The surface our binder covers is mostly helical, a patchwork of hydrophobic and aromatic side chains with polar groups among them. It belongs to an archaeal NifU family protein, and may represent just one domain of it.

Here is the target: MADIDRATILASVGPIQAVLDAHDGEVNVVSTEGGIISISLEGGCTGCSATPTTAMQIYYSLMKLEDVNDVIFLNGELPEYMRAFIDDKLKIEP

And here is the starting design, a 94-residue minibinder that meets it with its first and third helices: DHQRLVRDYIPFAFRALDQMAEATRRFGMFKLLRRALRLRKRLKKIAKRFNKAEKKLGVLSEKELKKFERELNGIMNEYFEVHDKFHAEIRRRN

A model of the two together, with the target as the first chain:
């Protein structure tokens, strides 16, 4: 059983959340079941140009954690080319 | 298309570096701030070369696009080094 706790996830994205607060943005952890972290990015910066970079930062930070098997952005904020780049950088098998 | 991907990659990278500069400045990490700003200057030069090439040629060859993409990947690889050091310092402070 490799369920990562919500507090660890929030600590990993904490510095990113501090920057998001200036734009009334919010990182919501919707599910952690089976090590698959479902993220919803909400607030005033929804759909803004900064949201894909925030998704990138979260993906990179969480996929490095041993108990995290995948990270899913419910609104599709993570550009596929950046996911592929990070997967290759972290040696994640498709 | 590949040219659109490269064109969209540039502002994405600017936003990532600007967020990192804001974070490092907010937390007083001036060595990391200097690295982020240096990367931003390199990115600005890449962007100018890309914009000039688009203006002159309209449609860039695959060879040209792959060269720009490699340079942008290099920027992002260094960005992730700064990102890792930033988060390590945050953990040290906490």

Every structure and binding outcome here is a prediction from modelled interfaces, not a measurement. Replacements are always in the binder, and each variant is built on the best design so far.

We begin with isoleucine in place of Phe12, a first-helix ring lying against the target's Pro52, Thr53, Met56, Pro79 and Met82. This variant's predicted binding is stronger than the starting design's, so we keep it. Isoleucine retains target Pro52, Thr53 and Met82 and adds a backbone hydrogen bond to Thr53, while binder Arg15 and Gln19 reach target Asp24. Perhaps the smaller side chain lets the helix settle differently.

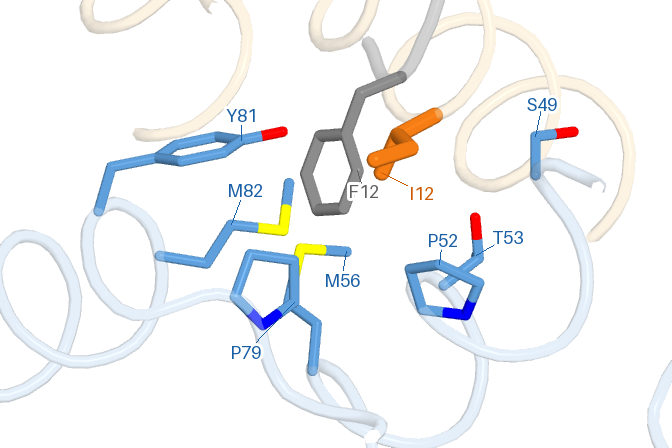
Isoleucine in place of Phe12 near target Pro52, Thr53, Met56 and Met82, with the old side chain gray, the new one orange and the target blue. Dashes in these pictures mark polar contacts in a single prediction; some don't hold up in repeat predictions, and the text doesn't count them.

Next comes glutamate in place of Leu5, which rests on the target's Tyr81. The prediction shows no real change from the best design so far, and leucine stays. Glutamate touches the same ring, presumably with its carbon stem.

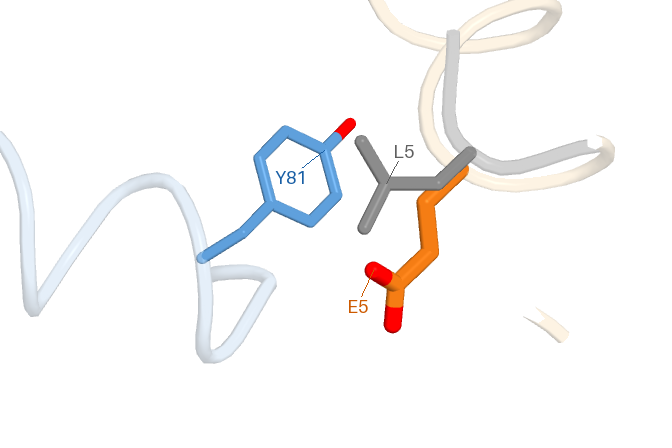
Glutamate in place of Leu5, beside target Tyr81.

Now take glutamine in place of Glu22, phenylalanine in place of Met76 and tyrosine in place of Phe80. Glu22 grazes target Val19; Met76 and Phe80 share target Met56 and Phe85, with Phe80 also reaching Tyr60, Ile86 and Lys89. Modelled association deteriorates sharply, and no reliable binding arrangement emerges. Enlarging two neighbors may crowd this patch, though no replacement can be singled out.

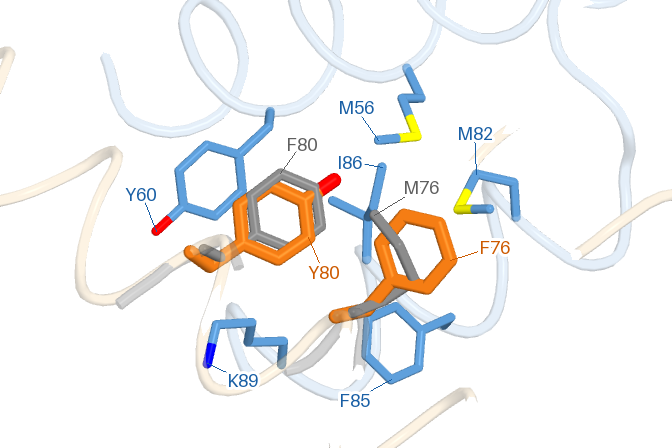
Tyrosine in place of Phe80 and phenylalanine in place of Met76, near target Met56, Tyr60 and Phe85.

Consider tryptophan in place of Tyr79, which hydrogen-bonds to the target's Gln57. Here, predicted binding is weaker than for the best design so far. Tryptophan leans on target Met56 and Gln57 without that bond. Its bulk may fit poorly, or the added packing may not repay the lost polar contact.

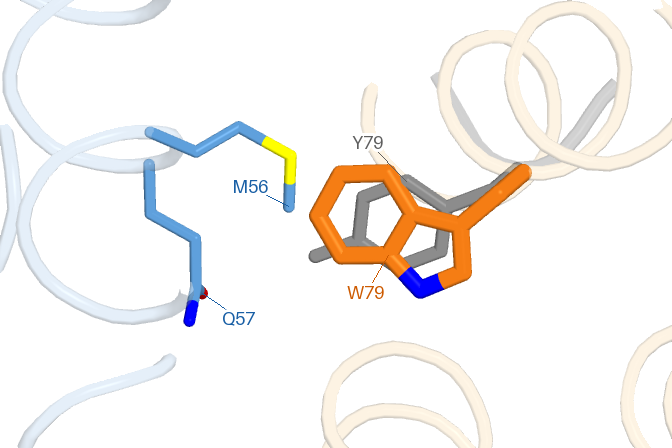
Tryptophan in place of Tyr79, beside target Met56 and Gln57.

We turn to tyrosine in place of Ile90, which sits against the target's Pro15. The computed verdict is essentially no change, so isoleucine remains. The ring spreads over target Gly14, Pro15 and Ala18, but covering more of this edge apparently adds little.

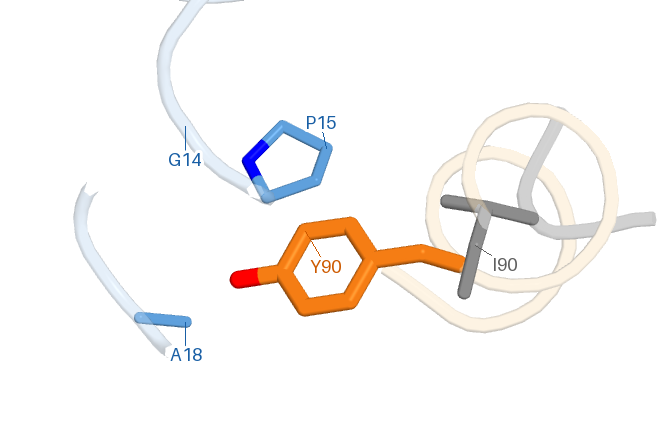
Tyrosine in place of Ile90, with target Gly14, Pro15 and Ala18.

Another variant has asparagine in place of Ala23, phenylalanine in place of His83 and serine in place of His87. The old residues touch, respectively, the target's Val19, its Tyr60, and its Pro15 and Ile16. Predicted association improves, and all three are carried forward. Asn23 keeps target Val19, Ser87 keeps Pro15, and Phe83 spans Ile16, Gln57 and Tyr60. A nonpolar ring plausibly suits that site better than histidine, but the credit belongs to the group.

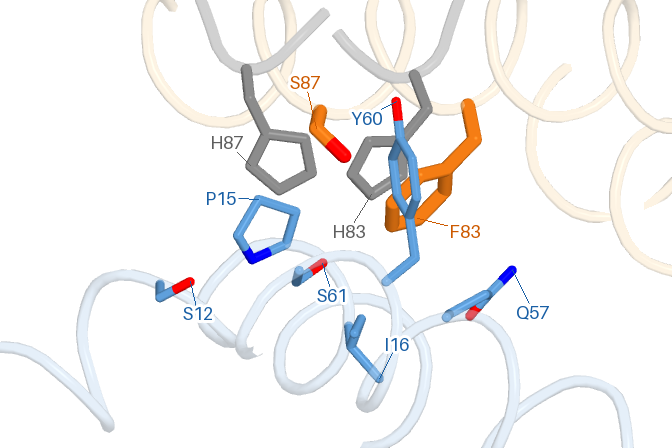
Phenylalanine in place of His83 and serine in place of His87, near target Pro15, Ile16, Gln57 and Tyr60.

Then we have arginine in place of Asn23, which touches the target's Val19. This variant's modelled binding is far weaker than that of the best design so far. Arginine still meets the valine, but binder Arg26 loses target Ala22, and binder Arg91 loses its hydrogen bonds to the target backbone. A long, charged side chain may disturb how this end of the binder sits.

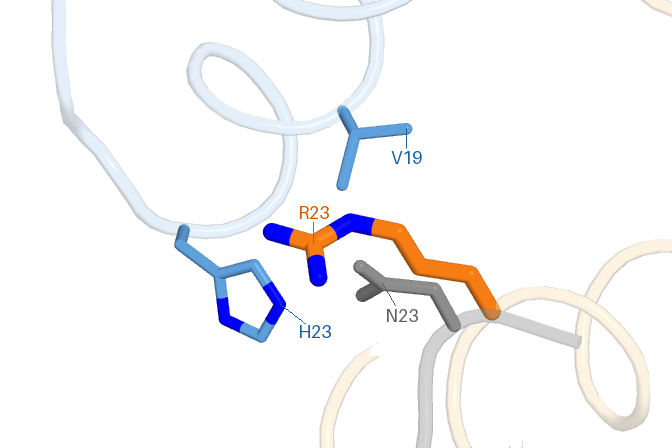
Arginine in place of Asn23, near target Val19 and His23.

Now we put leucine in place of Ile12, leucine in place of Tyr79 and aspartate in place of Ser87. Ile12 currently touches target Pro79 and Met82, Tyr79 bonds to Gln57, and Ser87 touches Pro15. The prediction is a large regression. Positions 12 and 87 keep their partners, while Leu79 has no lasting contact. That loss, or a charge beside the proline, could be responsible.

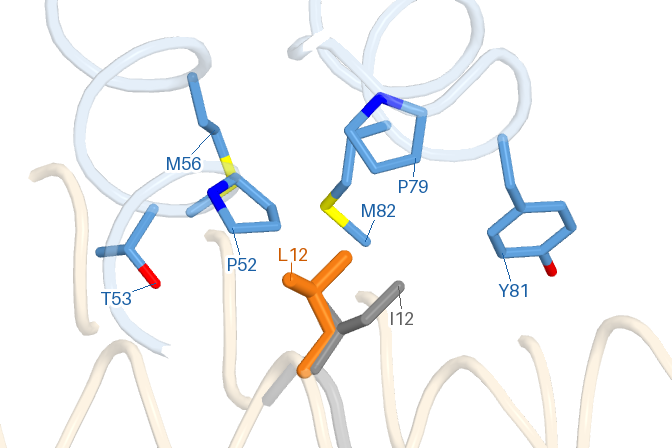
Leucine in place of Ile12, near target Pro79 and Met82.

What about histidine in place of Asn73, which lies on the target's Phe85? Modelled association holds about level, and we stay with asparagine. Histidine meets the same ring, suggesting that either modest polar side chain serves.

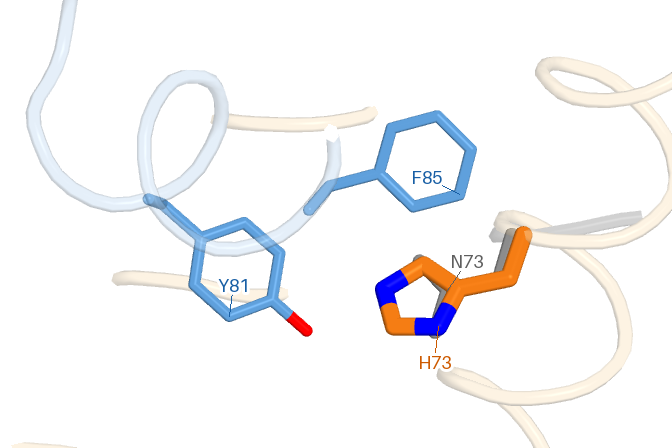
Histidine in place of Asn73, near target Tyr81 and Phe85.

Next are phenylalanine in place of Asn23, tryptophan in place of Asp84 and glutamine in place of Arg91. Asn23 touches target Val19. Asp84 hydrogen-bonds to target Tyr60 and forms a salt bridge with Lys64, while Arg91 touches target Pro15 and bonds to the backbone of Ala11 and Ser12. Binding is predicted to be much weaker, with no dependable placement of the binder. Removing two polar anchors while adding bulk is a plausible cause.

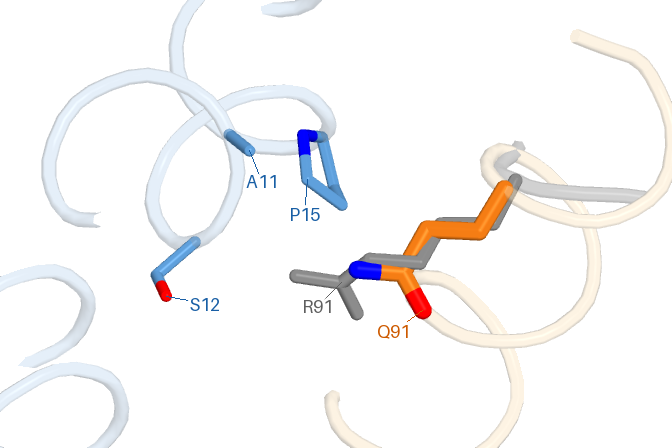
Glutamine in place of Arg91, with target Ala11, Ser12 and Pro15.

Take glutamine in place of Asp8, phenylalanine in place of Met20 and aspartate in place of Phe83. Asp8 has a backbone hydrogen bond with target Tyr81, Met20 has no regular partner, and Phe83 covers target Ile16, Gln57 and Tyr60. The computed result is a steep regression. Neither Gln8 nor Phe20 holds a contact, and Asp83 only brushes target Gln57. I suspect the charge in a largely hydrophobic site, although it is not tested alone.

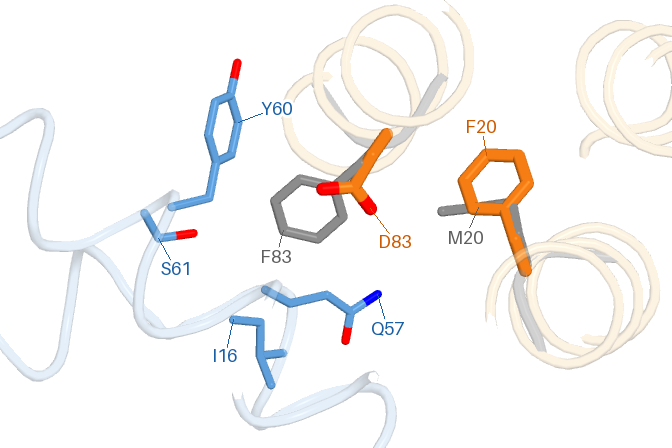
Aspartate in place of Phe83 and phenylalanine in place of Met20, with target Ile16, Gln57 and Tyr60.

Here is leucine in place of Phe80, the ring among the target's Met56, Tyr60, Phe85, Ile86 and Lys89. Predicted association is roughly unchanged, and phenylalanine stays. Leucine gives up target Met56 and Ile86, but binder Met76 and Tyr79 pick up Met56, which may compensate.

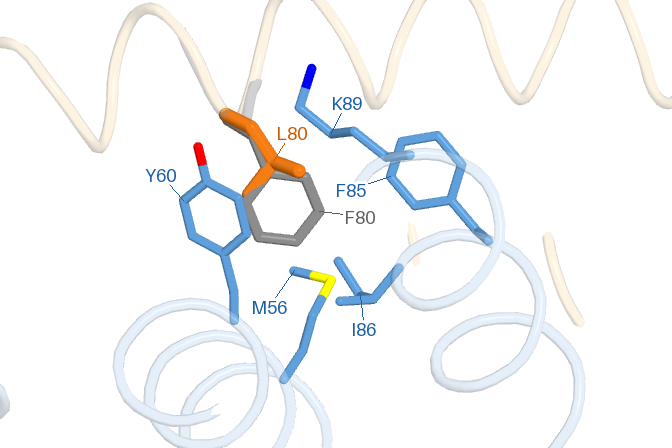
Leucine in place of Phe80, among target Met56, Tyr60, Phe85, Ile86 and Lys89.

We move to glutamine in place of Arg15, tyrosine in place of Phe86 and leucine in place of Ser87. Arg15 skims target Pro52 and Thr53, Phe86 rests on Val19, and Ser87 on Pro15. This variant's modelled binding is far weaker. Gln15 touches target Thr51 and bonds to Thr53, and the other two keep their partners. However, binder Gln19, Arg26 and Arg91 each lose a contact, so the larger residues on the third helix may shift the fit.

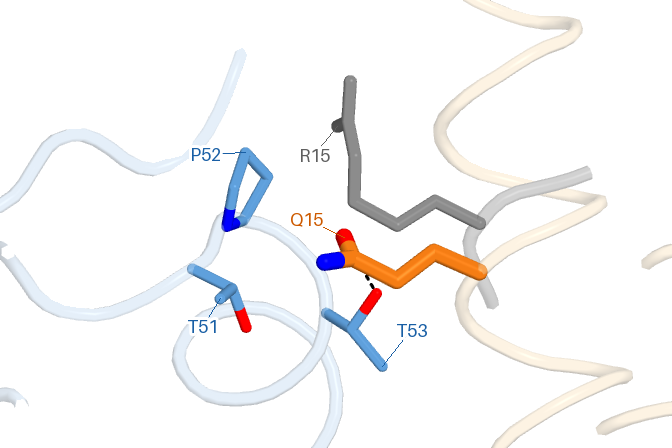
Glutamine in place of Arg15, with target Thr51, Pro52 and Thr53.

Now comes phenylalanine in place of Ile12, which touches the target's Pro79 and Met82. The prediction is an improvement on the best design so far, and we adopt it. The ring adds target Pro52, Thr53, Met56 and Tyr81. Notice that this undoes our first replacement. Since positions 23, 83 and 87 changed, isoleucine has lost its bond to target Thr53, so which residue fits better probably depends on the rest of the interface.

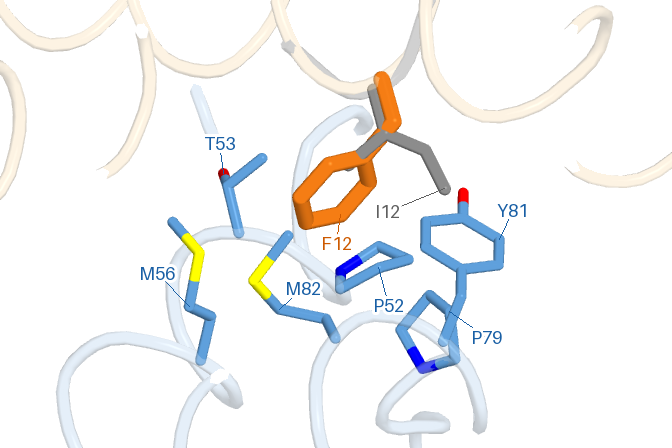
Phenylalanine in place of Ile12, among target Pro52, Thr53, Met56, Pro79, Tyr81 and Met82.

Consider methionine in place of Gln19, leucine in place of Arg26 and tryptophan in place of Phe80. Gln19 hydrogen-bonds to target Thr53 and Thr54, Arg26 lies on Ala22, and Phe80 occupies the patch around Tyr60 and Phe85. Modelled association deteriorates. Met19 touches target Ala50 and Thr53 without hydrogen bonds, Leu26 hardly reaches Ala22, and Trp80 adds Gln57. The lost bonds or the larger ring might explain it.

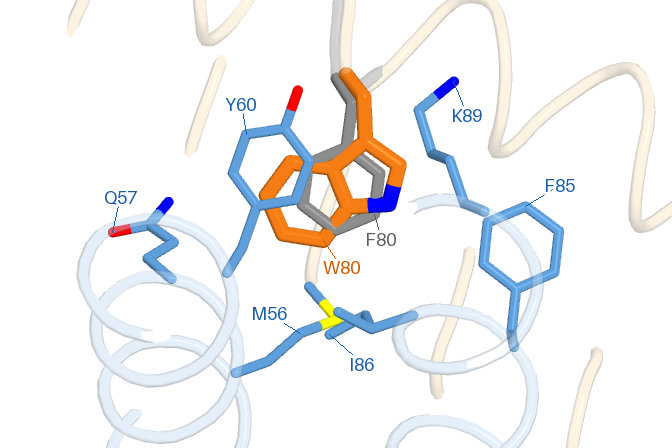
Tryptophan in place of Phe80, near target Met56, Gln57, Tyr60 and Phe85.

Then there is leucine in place of Ile90, against the target's Pro15. Its predicted binding is on par with the best design so far, which we retain. Leucine makes the same contact; like tyrosine earlier, it suggests that shape matters little here.

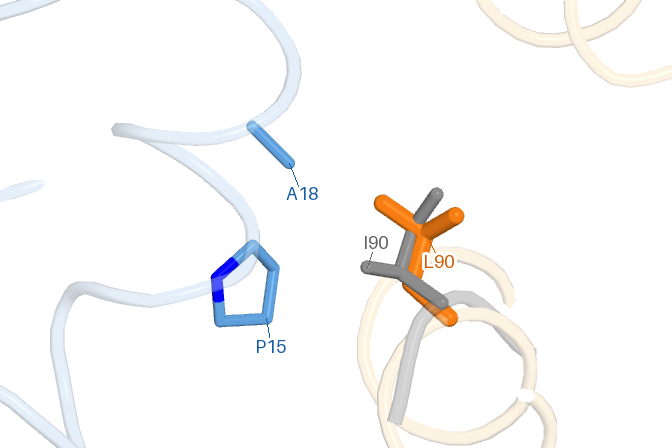
Leucine in place of Ile90, near target Pro15 and Ala18.

Next we have tyrosine in place of Glu22, asparagine in place of Arg26 and leucine in place of Phe27. Glu22 just reaches target His23, Arg26 touches Ala22, and Phe27 covers Ala18 and Val19. The computed outcome is a regression. Tyr22 remains marginal, Asn26 and Leu27 lose steady contact, and binder Gln19 drops its bond to target Thr53. The shorter side chains probably cannot span the gap.

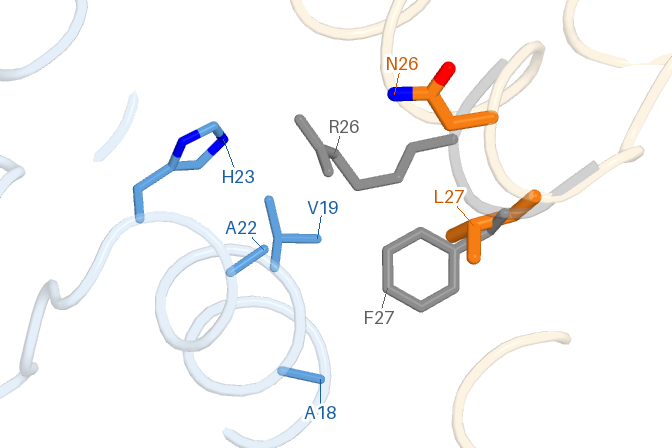
Asparagine in place of Arg26 and leucine in place of Phe27, near target Ala18, Val19 and Ala22.

Now try glutamate in place of Asp84, the partner of the target's Tyr60 and Lys64. Predicted association holds, and aspartate stays. Glutamate preserves both the hydrogen bond and the salt bridge, so the carboxylate seems to matter more than the length.

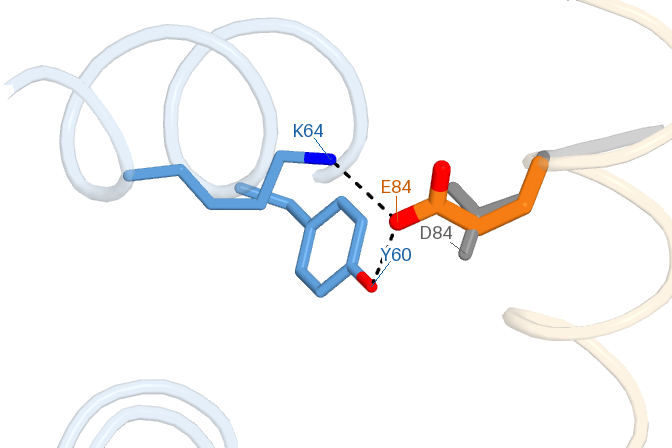
Glutamate in place of Asp84, with target Tyr60 and Lys64.

Take leucine in place of Tyr9, phenylalanine in place of Tyr79 and alanine in place of Ser87. Tyr9 touches target Tyr81 and Met82, Tyr79 touches Met56 and bonds to Gln57, and Ser87 meets Pro15. Modelled binding is on par with the best design so far, so none is kept. Leu9 retains only target Tyr81, Phe79 rests on Met56 and Gln57, and Ala87 keeps Pro15. New bonds from binder Glu69 and Asn73 to target Tyr81 may offset the losses, but the hydroxyl at 79 appears dispensable in this setting.

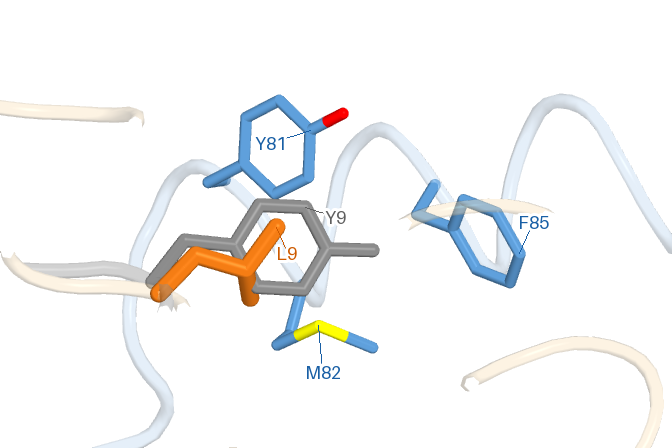
Leucine in place of Tyr9, near target Tyr81, Met82 and Phe85.

That leaves the design with Phe12 restored as the overall best: DHQRLVRDYIPFAFRALDQMAENTRRFGMFKLLRRALRLRKRLKKIAKRFNKAEKKLGVLSEKELKKFERELNGIMNEYFEVFDKFSAEIRRRN

It differs from the start only by Asn23, Phe83 and Ser87, yet its predicted binding is far stronger, with a confidently modelled interface.

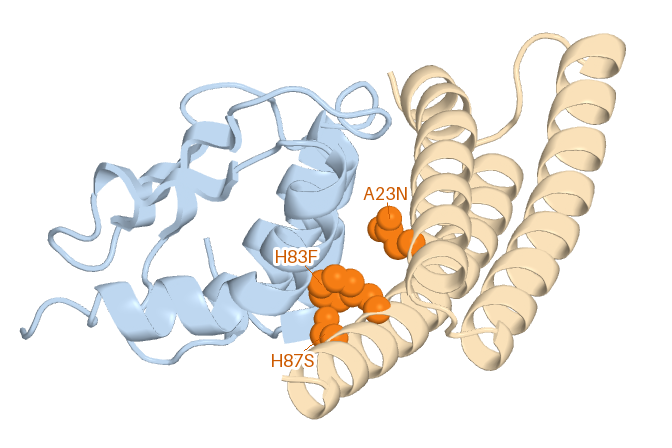
The final complex, with the target pale blue, the binder pale orange and the side chains that differ from the start as orange spheres.

So what does this target want? The predictions favor a hydrophobic core: in the final setting, phenylalanine at binder position 12 against the target's Pro52, Met56 and Met82, phenylalanine or leucine at 80 between its Tyr60 and Phe85, and phenylalanine at 83 beside its Ile16. Position 79 seems to suit tyrosine or phenylalanine.

Around that core, they favor keeping an acid at 84 for target Tyr60 and Lys64, Gln19 for the target's threonines, Arg91 for its backbone, and the reach of Arg26 and Phe27, though much of that evidence comes from grouped replacements. Small residues look preferable at 23 and 87, while 5, 73 and 90 tolerate the alternatives tried.

The predictions argue against arginine at 23 and tryptophan at 79 and, less directly, against aspartate at 83 or 87 and extra bulk at 76 and 80. Touching more of the target does not by itself improve predicted binding.